# Substitutions in a minibinder against dehydrogenase/reductase SDR family member 11

The target was dehydrogenase/reductase SDR family member 11 from Schizophora.

Target sequence: MTSKYWYGKTAVVTGASSGIGASVALKLANAGITVIGLARRVELIEELNNQITGEGKIHAYCCDLSDESNILEAFRWIQEKFTTFQILICNAGMVKANFLSESPSADVKQLYDLNIFATTICLREGLRIMRSTPNLKYHIIIMNR

Starting binder sequence: DDESVTVSLTVEFRSDGSYTIDMTLRIEVGDDSEEKSKEVSASASADADDDEDSLVIVPISLNNYAAAMVFNKRGDLLSMSFVELDDQ

Here is the predicted structure of the unmutated complex.
Amino acid sequence: MTSKYWYGKTAVVTGASSGIGASVALKLANAGITVIGLARRVELIEELNNQITGEGKIHAYCCDLSDESNILEAFRWIQEKFTTFQILICNAGMVKANFLSESPSADVKQLYDLNIFATTICLREGLRIMRSTPNLKYHIIIMNR
Amino acid sequence: DDESVTVSLTVEFRSDGSYTIDMTLRIEVGDDSEEKSKEVSASASADADDDEDSLVIVPISLNNYAAAMVFNKRGDLLSMSFVELDDQ
Repeated sequence: MTSKYWYGKTAVVTGASSGIGASVALKLANAGITVIGLARRVELIEELNNQITGEGKIHAYCCDLSDESNILEAFRWIQEKFTTFQILICNAGMVKANFLSESPSADVKQLYDLNIFATTICLREGLRIMRSTPNLKYHIIIMNR
Repeated sequence: DDESVTVSLTVEFRSDGSYTIDMTLRIEVGDDSEEKSKEVSASASADADDDEDSLVIVPISLNNYAAAMVFNKRGDLLSMSFVELDDQ
């Protein structure tokens, strides 16, 4: 896949304000991709633009990924502003098979709420938007750990 | 060992309502100067003339990791799981 293939594409990155999400957002922008970063701390996402060495750009949208209505609002805004996008980057947690039988209910609920819930809703909404513009290839990356 | 686990999808939705999903499960071990990795891929599709209540199921596993995704005919995600199994 050449760098020209990715030029002009649009990507959505969840949890883009720090860690792996911020690193991925920056790498995508350096490759000429327009990035939409979702997180509560939008100022941290905006600061990434100071580090871009390529031709892409990072837009921030304030989104509490633990809140379904916030995710729905973010993806509605993405569809209105960009029509569609080609790349979705999500952070997801893993559920160990023995974790559920050995953990208190509050810890299990928190694991599902923070890691699986946001990824599931973002996948659902992203696929809905992607499906509305057929005959393109779409890419979804779910990163764990 | 530190392991990095990634699930990647490439999806093509077509105008006739069909679609194809290619799914890859990739494991990378270590962060020294040499990258060690394993991966496995699976593919599934929905045809335009499939029944409206048909499902597209993409199960995949590698080492002690397993993932599965289930889509309806239209391409909505119905179910997703990603688990690490205990060693025996």

All structures and binding outcomes described here were computed, not measured.

## 1. T10D

Binder T10, on strand 1, lay against target K137 and H139. Once T10D was in the sequence, predicted affinity was higher, and the variant became the current lead. The aspartate hydrogen-bonded to H139, as did the backbone of binder L9, while binder M80 gained contact with target T120. A negative charge probably suited this lysine and histidine patch.

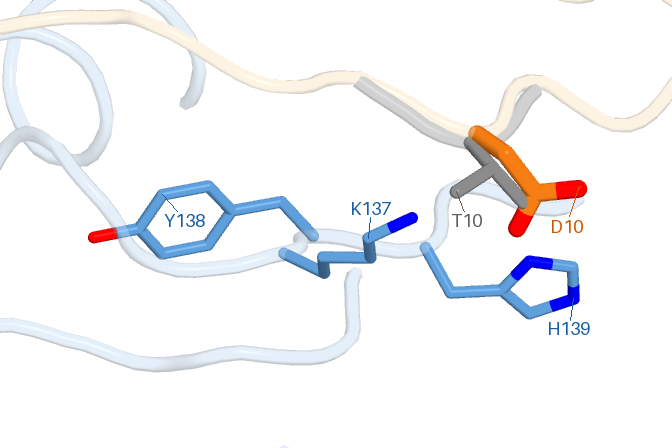
T10D beside target K137, Y138 and H139, with the old side chain gray, the new one orange and target residues blue. Throughout, dashed lines are the polar contacts of just the one model drawn; only those that persist from model to model count as bonds in the text.

## 2. F71T+L85Q

Binder F71, on strand 5, rested on target L127, and loop residue L85 grazed target A97. With F71T+L85Q, modelled binding came out weaker than for the current lead. Q85 still grazed A97, but T71 had no stable contact, and nearby packing shifted. Losing the aromatic ring was a plausible cause, although neither substitution was tested alone.

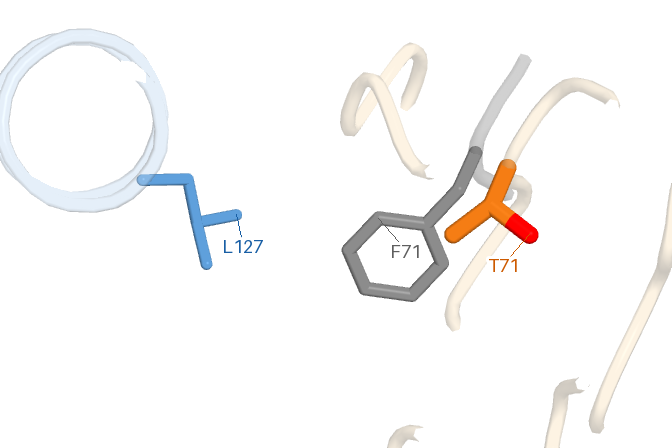
F71T shown with target L127.

## 3. L9Y

On strand 1, binder L9 packed against target I140 and made backbone hydrogen bonds to it and H139. Predicted affinity for L9Y was greatly diminished versus the current lead. Tyrosine kept the I140 contacts but lost the H139 bond, and binder M69 left target L123. The larger, more polar side chain probably fitted this hydrophobic site poorly.

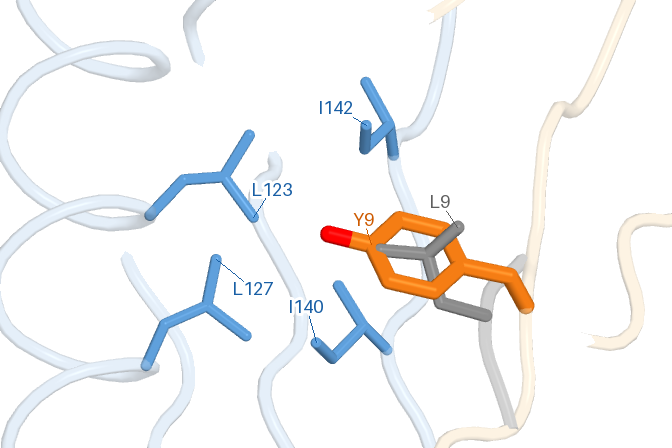
L9Y among target L123, L127, I140 and I142.

## 4. L9F

The same binder leucine, seated on target I140, was next replaced by phenylalanine. Once L9F was in place, computed affinity was far lower. F9 kept leucine's contacts and added target I142, while binder M80 lost target T120. Since both aromatic residues fared badly, size or shape probably mattered more than tyrosine's hydroxyl.

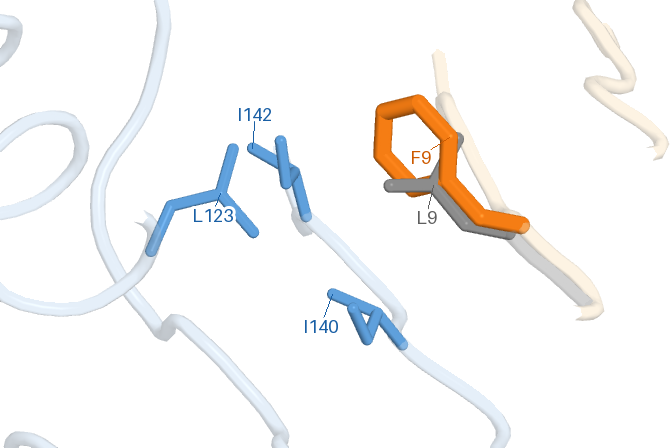
L9F among target L123, I140 and I142.

## 5. V5T+F71I

Binder V5, on strand 1, touched target M94 and paired with the backbone of target N144; binder F71 touched target L127. With V5T+F71I, predicted binding came out weaker than for the current lead. T5 added a hydrogen bond to N144, but I71 lost L127, and binder M69 and M80 lost helix contacts. Poorer packing may have outweighed the new bond, though the substitutions' effects could not be separated.

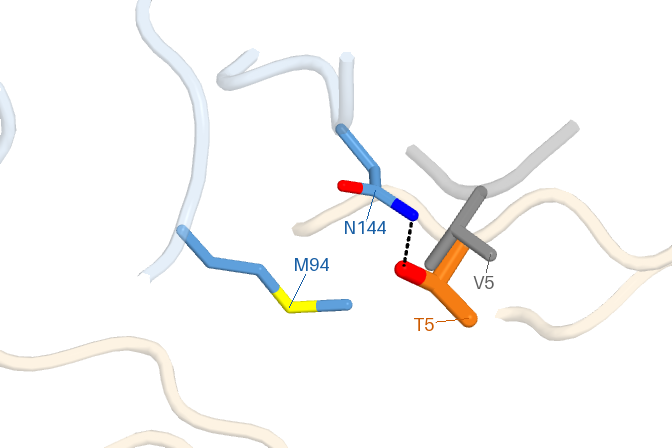
V5T beside target M94 and N144.

## 6. D76V+V83W

Binder loop residue D76 formed a salt bridge with target R131, and V83, on strand 6, brushed target M94 and V95. Expected affinity for D76V+V83W was diminished versus the current lead. V76 lay against R131, and W83 reached target Q110. These contacts perhaps failed to compensate for the lost charge pair, but the bulky tryptophan could also have contributed.

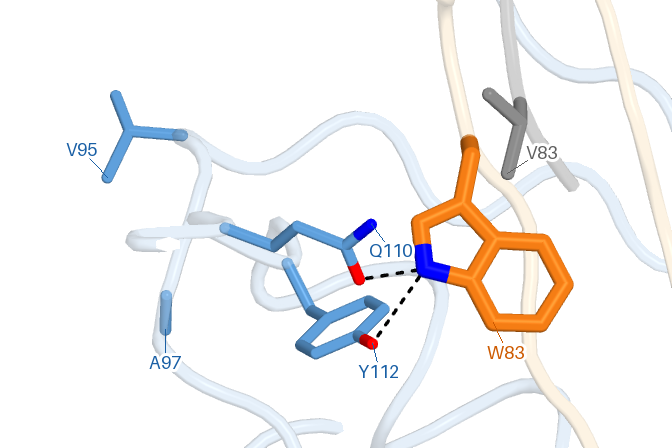
V83W with target V95, A97, Q110 and Y112.

## 7. F82V

Binder F82, on strand 6, contacted target M94 and I142 and shared a backbone hydrogen bond with target V95. Once F82V was in the sequence, predicted affinity was lower. Only the M94 contact survived. Valine was probably too short to span both hydrophobic residues and hold the strand in position.

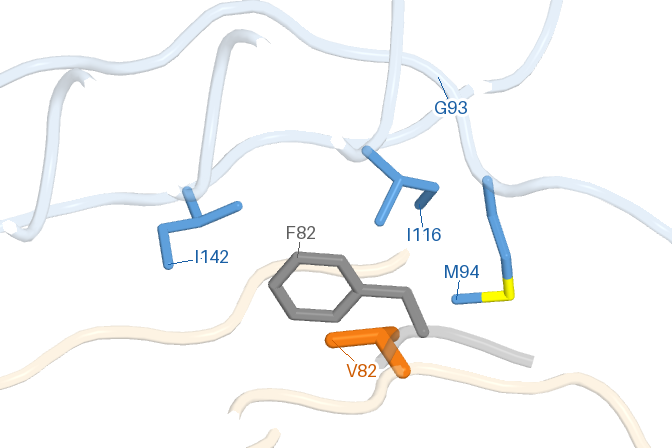
F82V with target G93, M94, I116 and I142.

## 8. V11S+F71Y

Binder V11, on strand 1, paired with the backbone of target Y138, while binder F71 sat on target L127. With V11S+F71Y, computed binding came out far weaker than for the current lead. The binder could not be placed reliably, so its contacts were unknown. Either new hydroxyl might have been unfavorable in these hydrophobic surroundings.

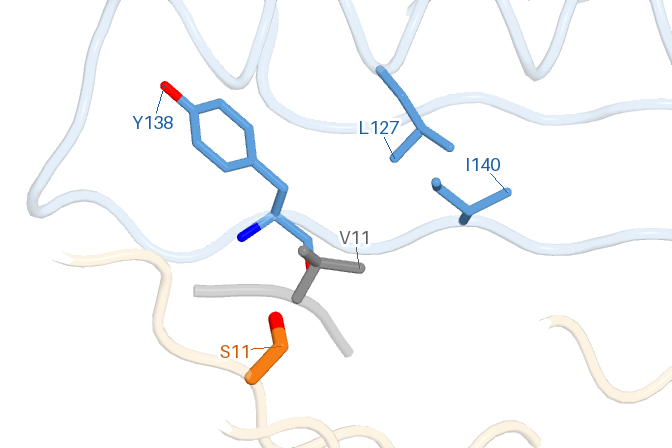
V11S laid onto the earlier design's pose, with target L127, Y138 and I140.

## 9. D1S

D1, at the binder's N-terminus, had no lasting contact with the target. Predicted affinity for D1S was improved, and this variant, which also carried T10D, became the current lead. Serine made no stable contact either, although binder E84 gained a salt bridge with target K96. The local contacts did not explain the improvement.

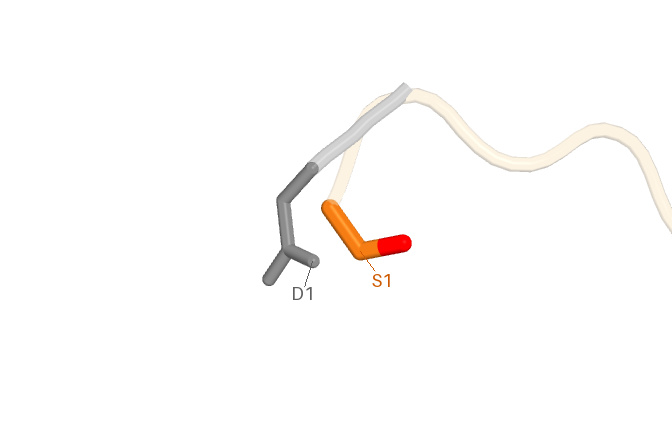
D1S, with no target residue near enough to draw.

## 10. L85W

Binder loop residue L85 made only glancing contact with target A97. Once L85W was in the sequence, modelled affinity was essentially unchanged, and the substitution was not kept. Tryptophan settled against target N98, but a large ring on this polar residue apparently added little.

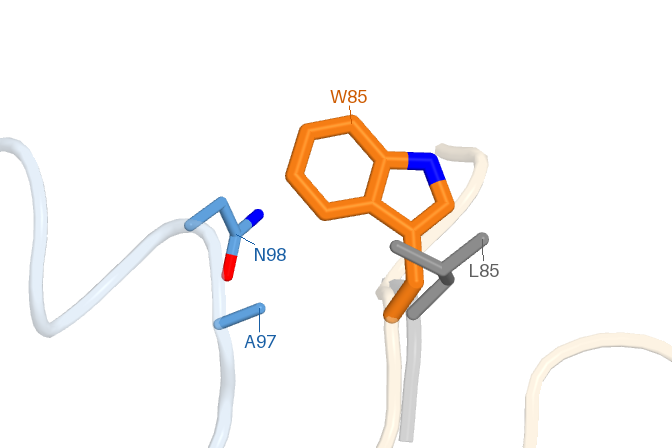
L85W beside target A97 and N98.

## 11. G75W+D86Y

In the binder's loops, the G75 backbone hydrogen-bonded to target R131, and D86 to target N98. With G75W+D86Y, predicted binding came out far weaker than for the current lead. Both bonds disappeared. W75 contacted target L127, M130, R131 and I140, while Y86 only skimmed target N98 and S101. Binder F13 lost L127, suggesting that tryptophan intruded on existing packing, although D86Y may have shared the cost.

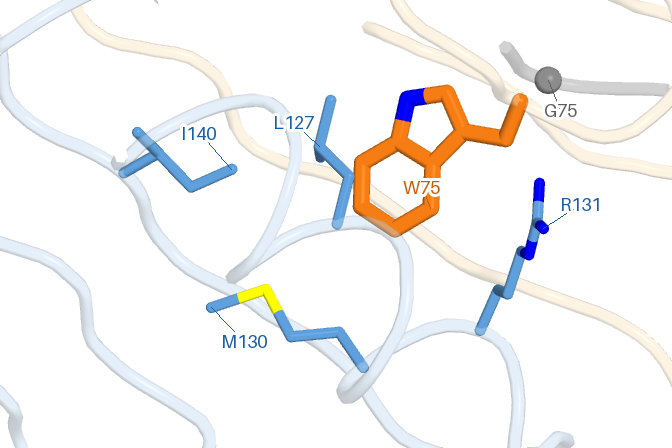
G75W among target L127, M130, R131 and I140.

## 12. M80Q

Binder M80, on strand 6, lay against T119 and T120 of a target helix. Computed affinity for M80Q was sharply diminished versus the current lead. No dependable bound arrangement emerged. Glutamine resembles methionine in length, so the likely problem was a polar amide in a largely hydrophobic site.

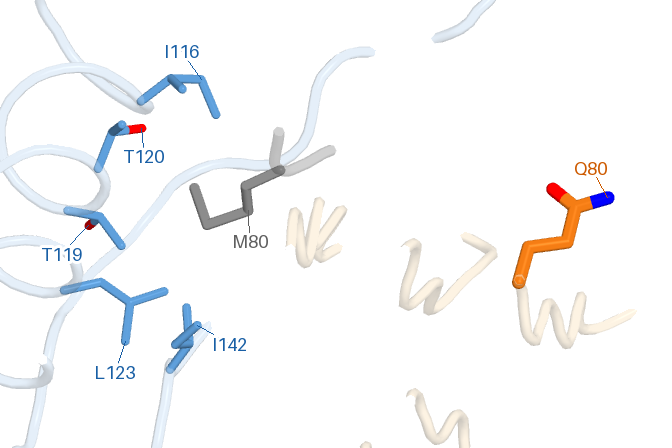
M80Q laid onto the earlier design's pose, with target I116, T119, T120, L123 and I142.

## 13. R74E

Binder loop residue R74 held its positive charge close to that of target R131. Once R74E was in place, predicted affinity was lower. Glutamate scarcely reached R131, and binder E84 lost its salt bridge with target K96. Reversing the charge thus produced no new ion pair, perhaps because binder D76 already served as the partner of R131.

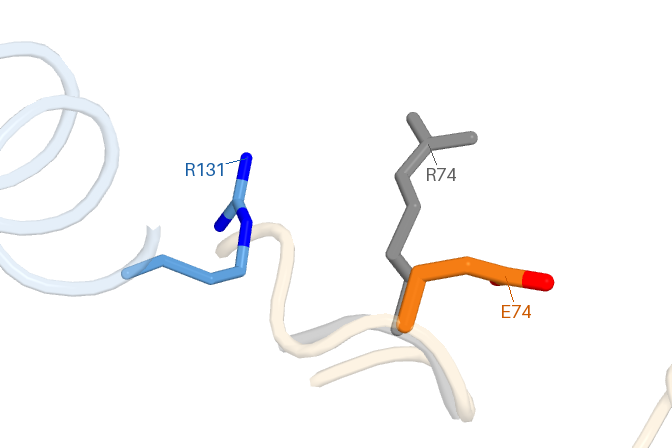
R74E shown with target R131.

## 14. N63D+V83T

Binder loop residue N63 had no persistent target contact, whereas V83 now rested on target V95. With N63D+V83T, modelled binding came out weaker than for the current lead. Neither new residue held a contact, and binder F82 lost its backbone bond to V95. Loosening of strand 6 was a possible cause, but an effect of N63D could not be excluded.

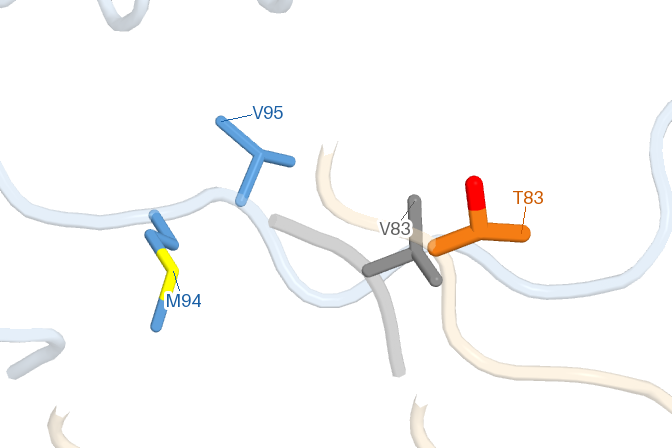
V83T beside target M94 and V95.

## 15. D10N

Binder D10 hydrogen-bonded to target H139 from strand 1. Expected affinity for D10N was diminished versus the current lead. Asparagine preserved that bond, although the bridge between binder E84 and target K96 disappeared. Aspartate had now outperformed two neutral residues, suggesting that its charge mattered beyond hydrogen bonding.

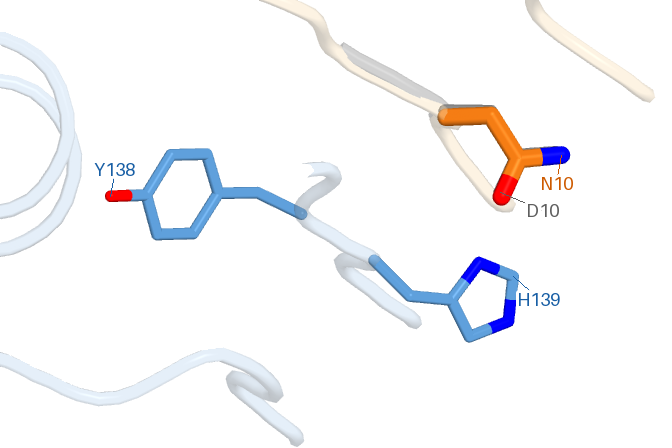
D10N beside target Y138 and H139.

## 16. L9S+V83I

Binder L9 and V83 lay against target I140 and V95, respectively. Once L9S+V83I was in the sequence, predicted affinity was far lower. Serine kept the backbone bonds but lost the I140 packing, and I83 only brushed target M94 and V95. The pair did not isolate L9S, but it fitted the idea that position 9 needed a medium-sized hydrophobic residue.

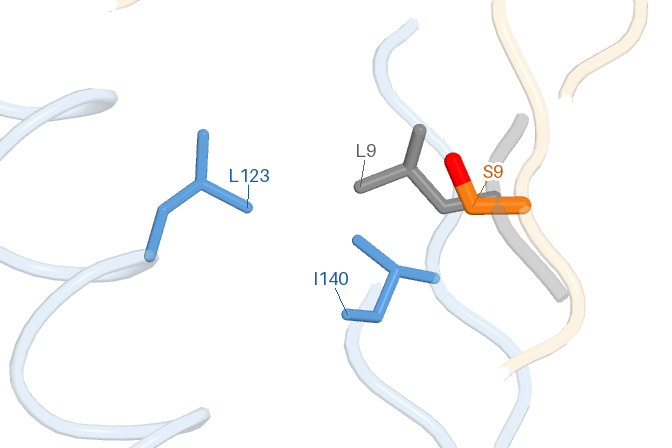
L9S with target L123 and I140.

## 17. V7L+M80F

Binder V7, on strand 1, paired with the backbone of target I142, and binder M80 touched target T119 and T120. With V7L+M80F, computed binding came out stronger, and the variant became the current lead. L7 added side-chain contact with I142, F80 met target I116, T119, L123 and I142, and binder L77 reached target R124. The two larger residues probably filled the space between the target's helix and strand more fully, though neither could be credited alone.

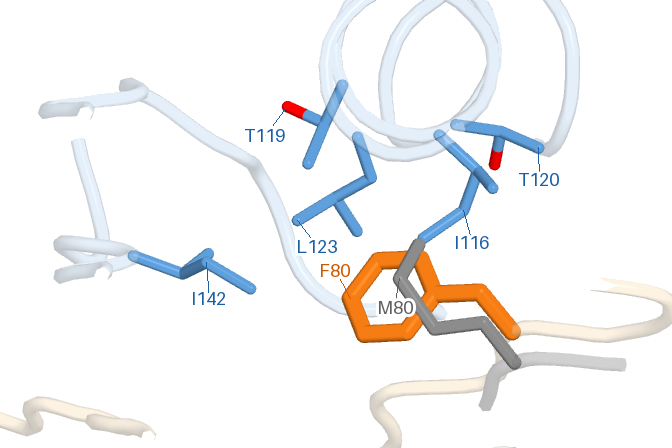
M80F among target I116, T119, T120, L123 and I142.

## 18. E12F

Binder E12, on strand 1, lightly touched target L136 and K137. Predicted affinity for E12F stayed about level with the current lead, and the substitution was not adopted. F12 lay along target N135, L136 and K137, and binder F13 reached target P134, but binder S15 lost its backbone bond to N135. The gains and the loss may have cancelled.

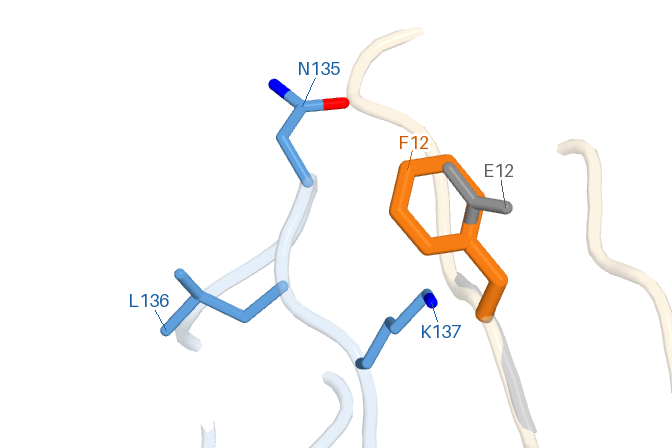
E12F beside target N135, L136 and K137.

## The final design and the target's preferences

The best design carried D1S+V7L+T10D+M80F. It was predicted to bind far better than the starting binder, with a confidently modelled interface.

Final binder sequence: SDESVTLSLDVEFRSDGSYTIDMTLRIEVGDDSEEKSKEVSASASADADDDEDSLVIVPISLNNYAAAMVFNKRGDLLSFSFVELDDQ

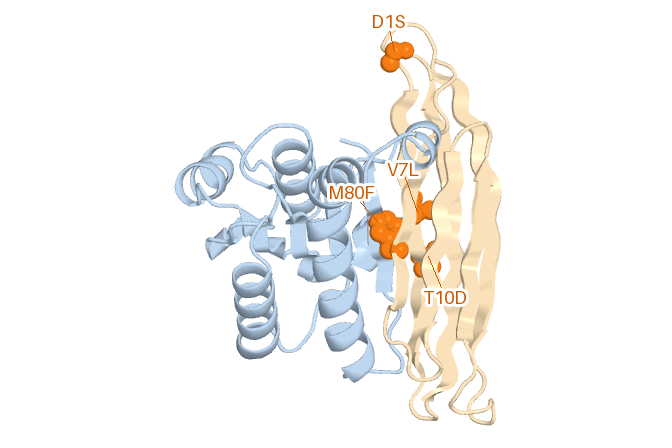
The final complex, with the target pale blue, the binder pale orange and side chains changed from the start as orange spheres.

The predictions favored a binder that paired strand 1 with the target backbone, through binder positions 5, 7, 9, 11 and 13, and covered the neighboring hydrophobic surface. Leucine suited binder position 9, and aspartate suited position 10 beside target H139. Binder L7 and F80, introduced together, joined F82 around target I142, while binder F13 covered target L127 and M130. Serine was preferred at binder position 1 for no evident local reason.

The predictions argued against aromatic residues at binder position 9, a polar residue at 80, a small one at 82 and charge reversal at 74. Less certainly, because the evidence came from paired substitutions, they favored keeping binder V11, F71, G75, D76 and V83. Rings at binder positions 12 and 85 added contact without predicted benefit, so extra bulk appeared best placed in the hydrophobic space around target I116, L123 and I142.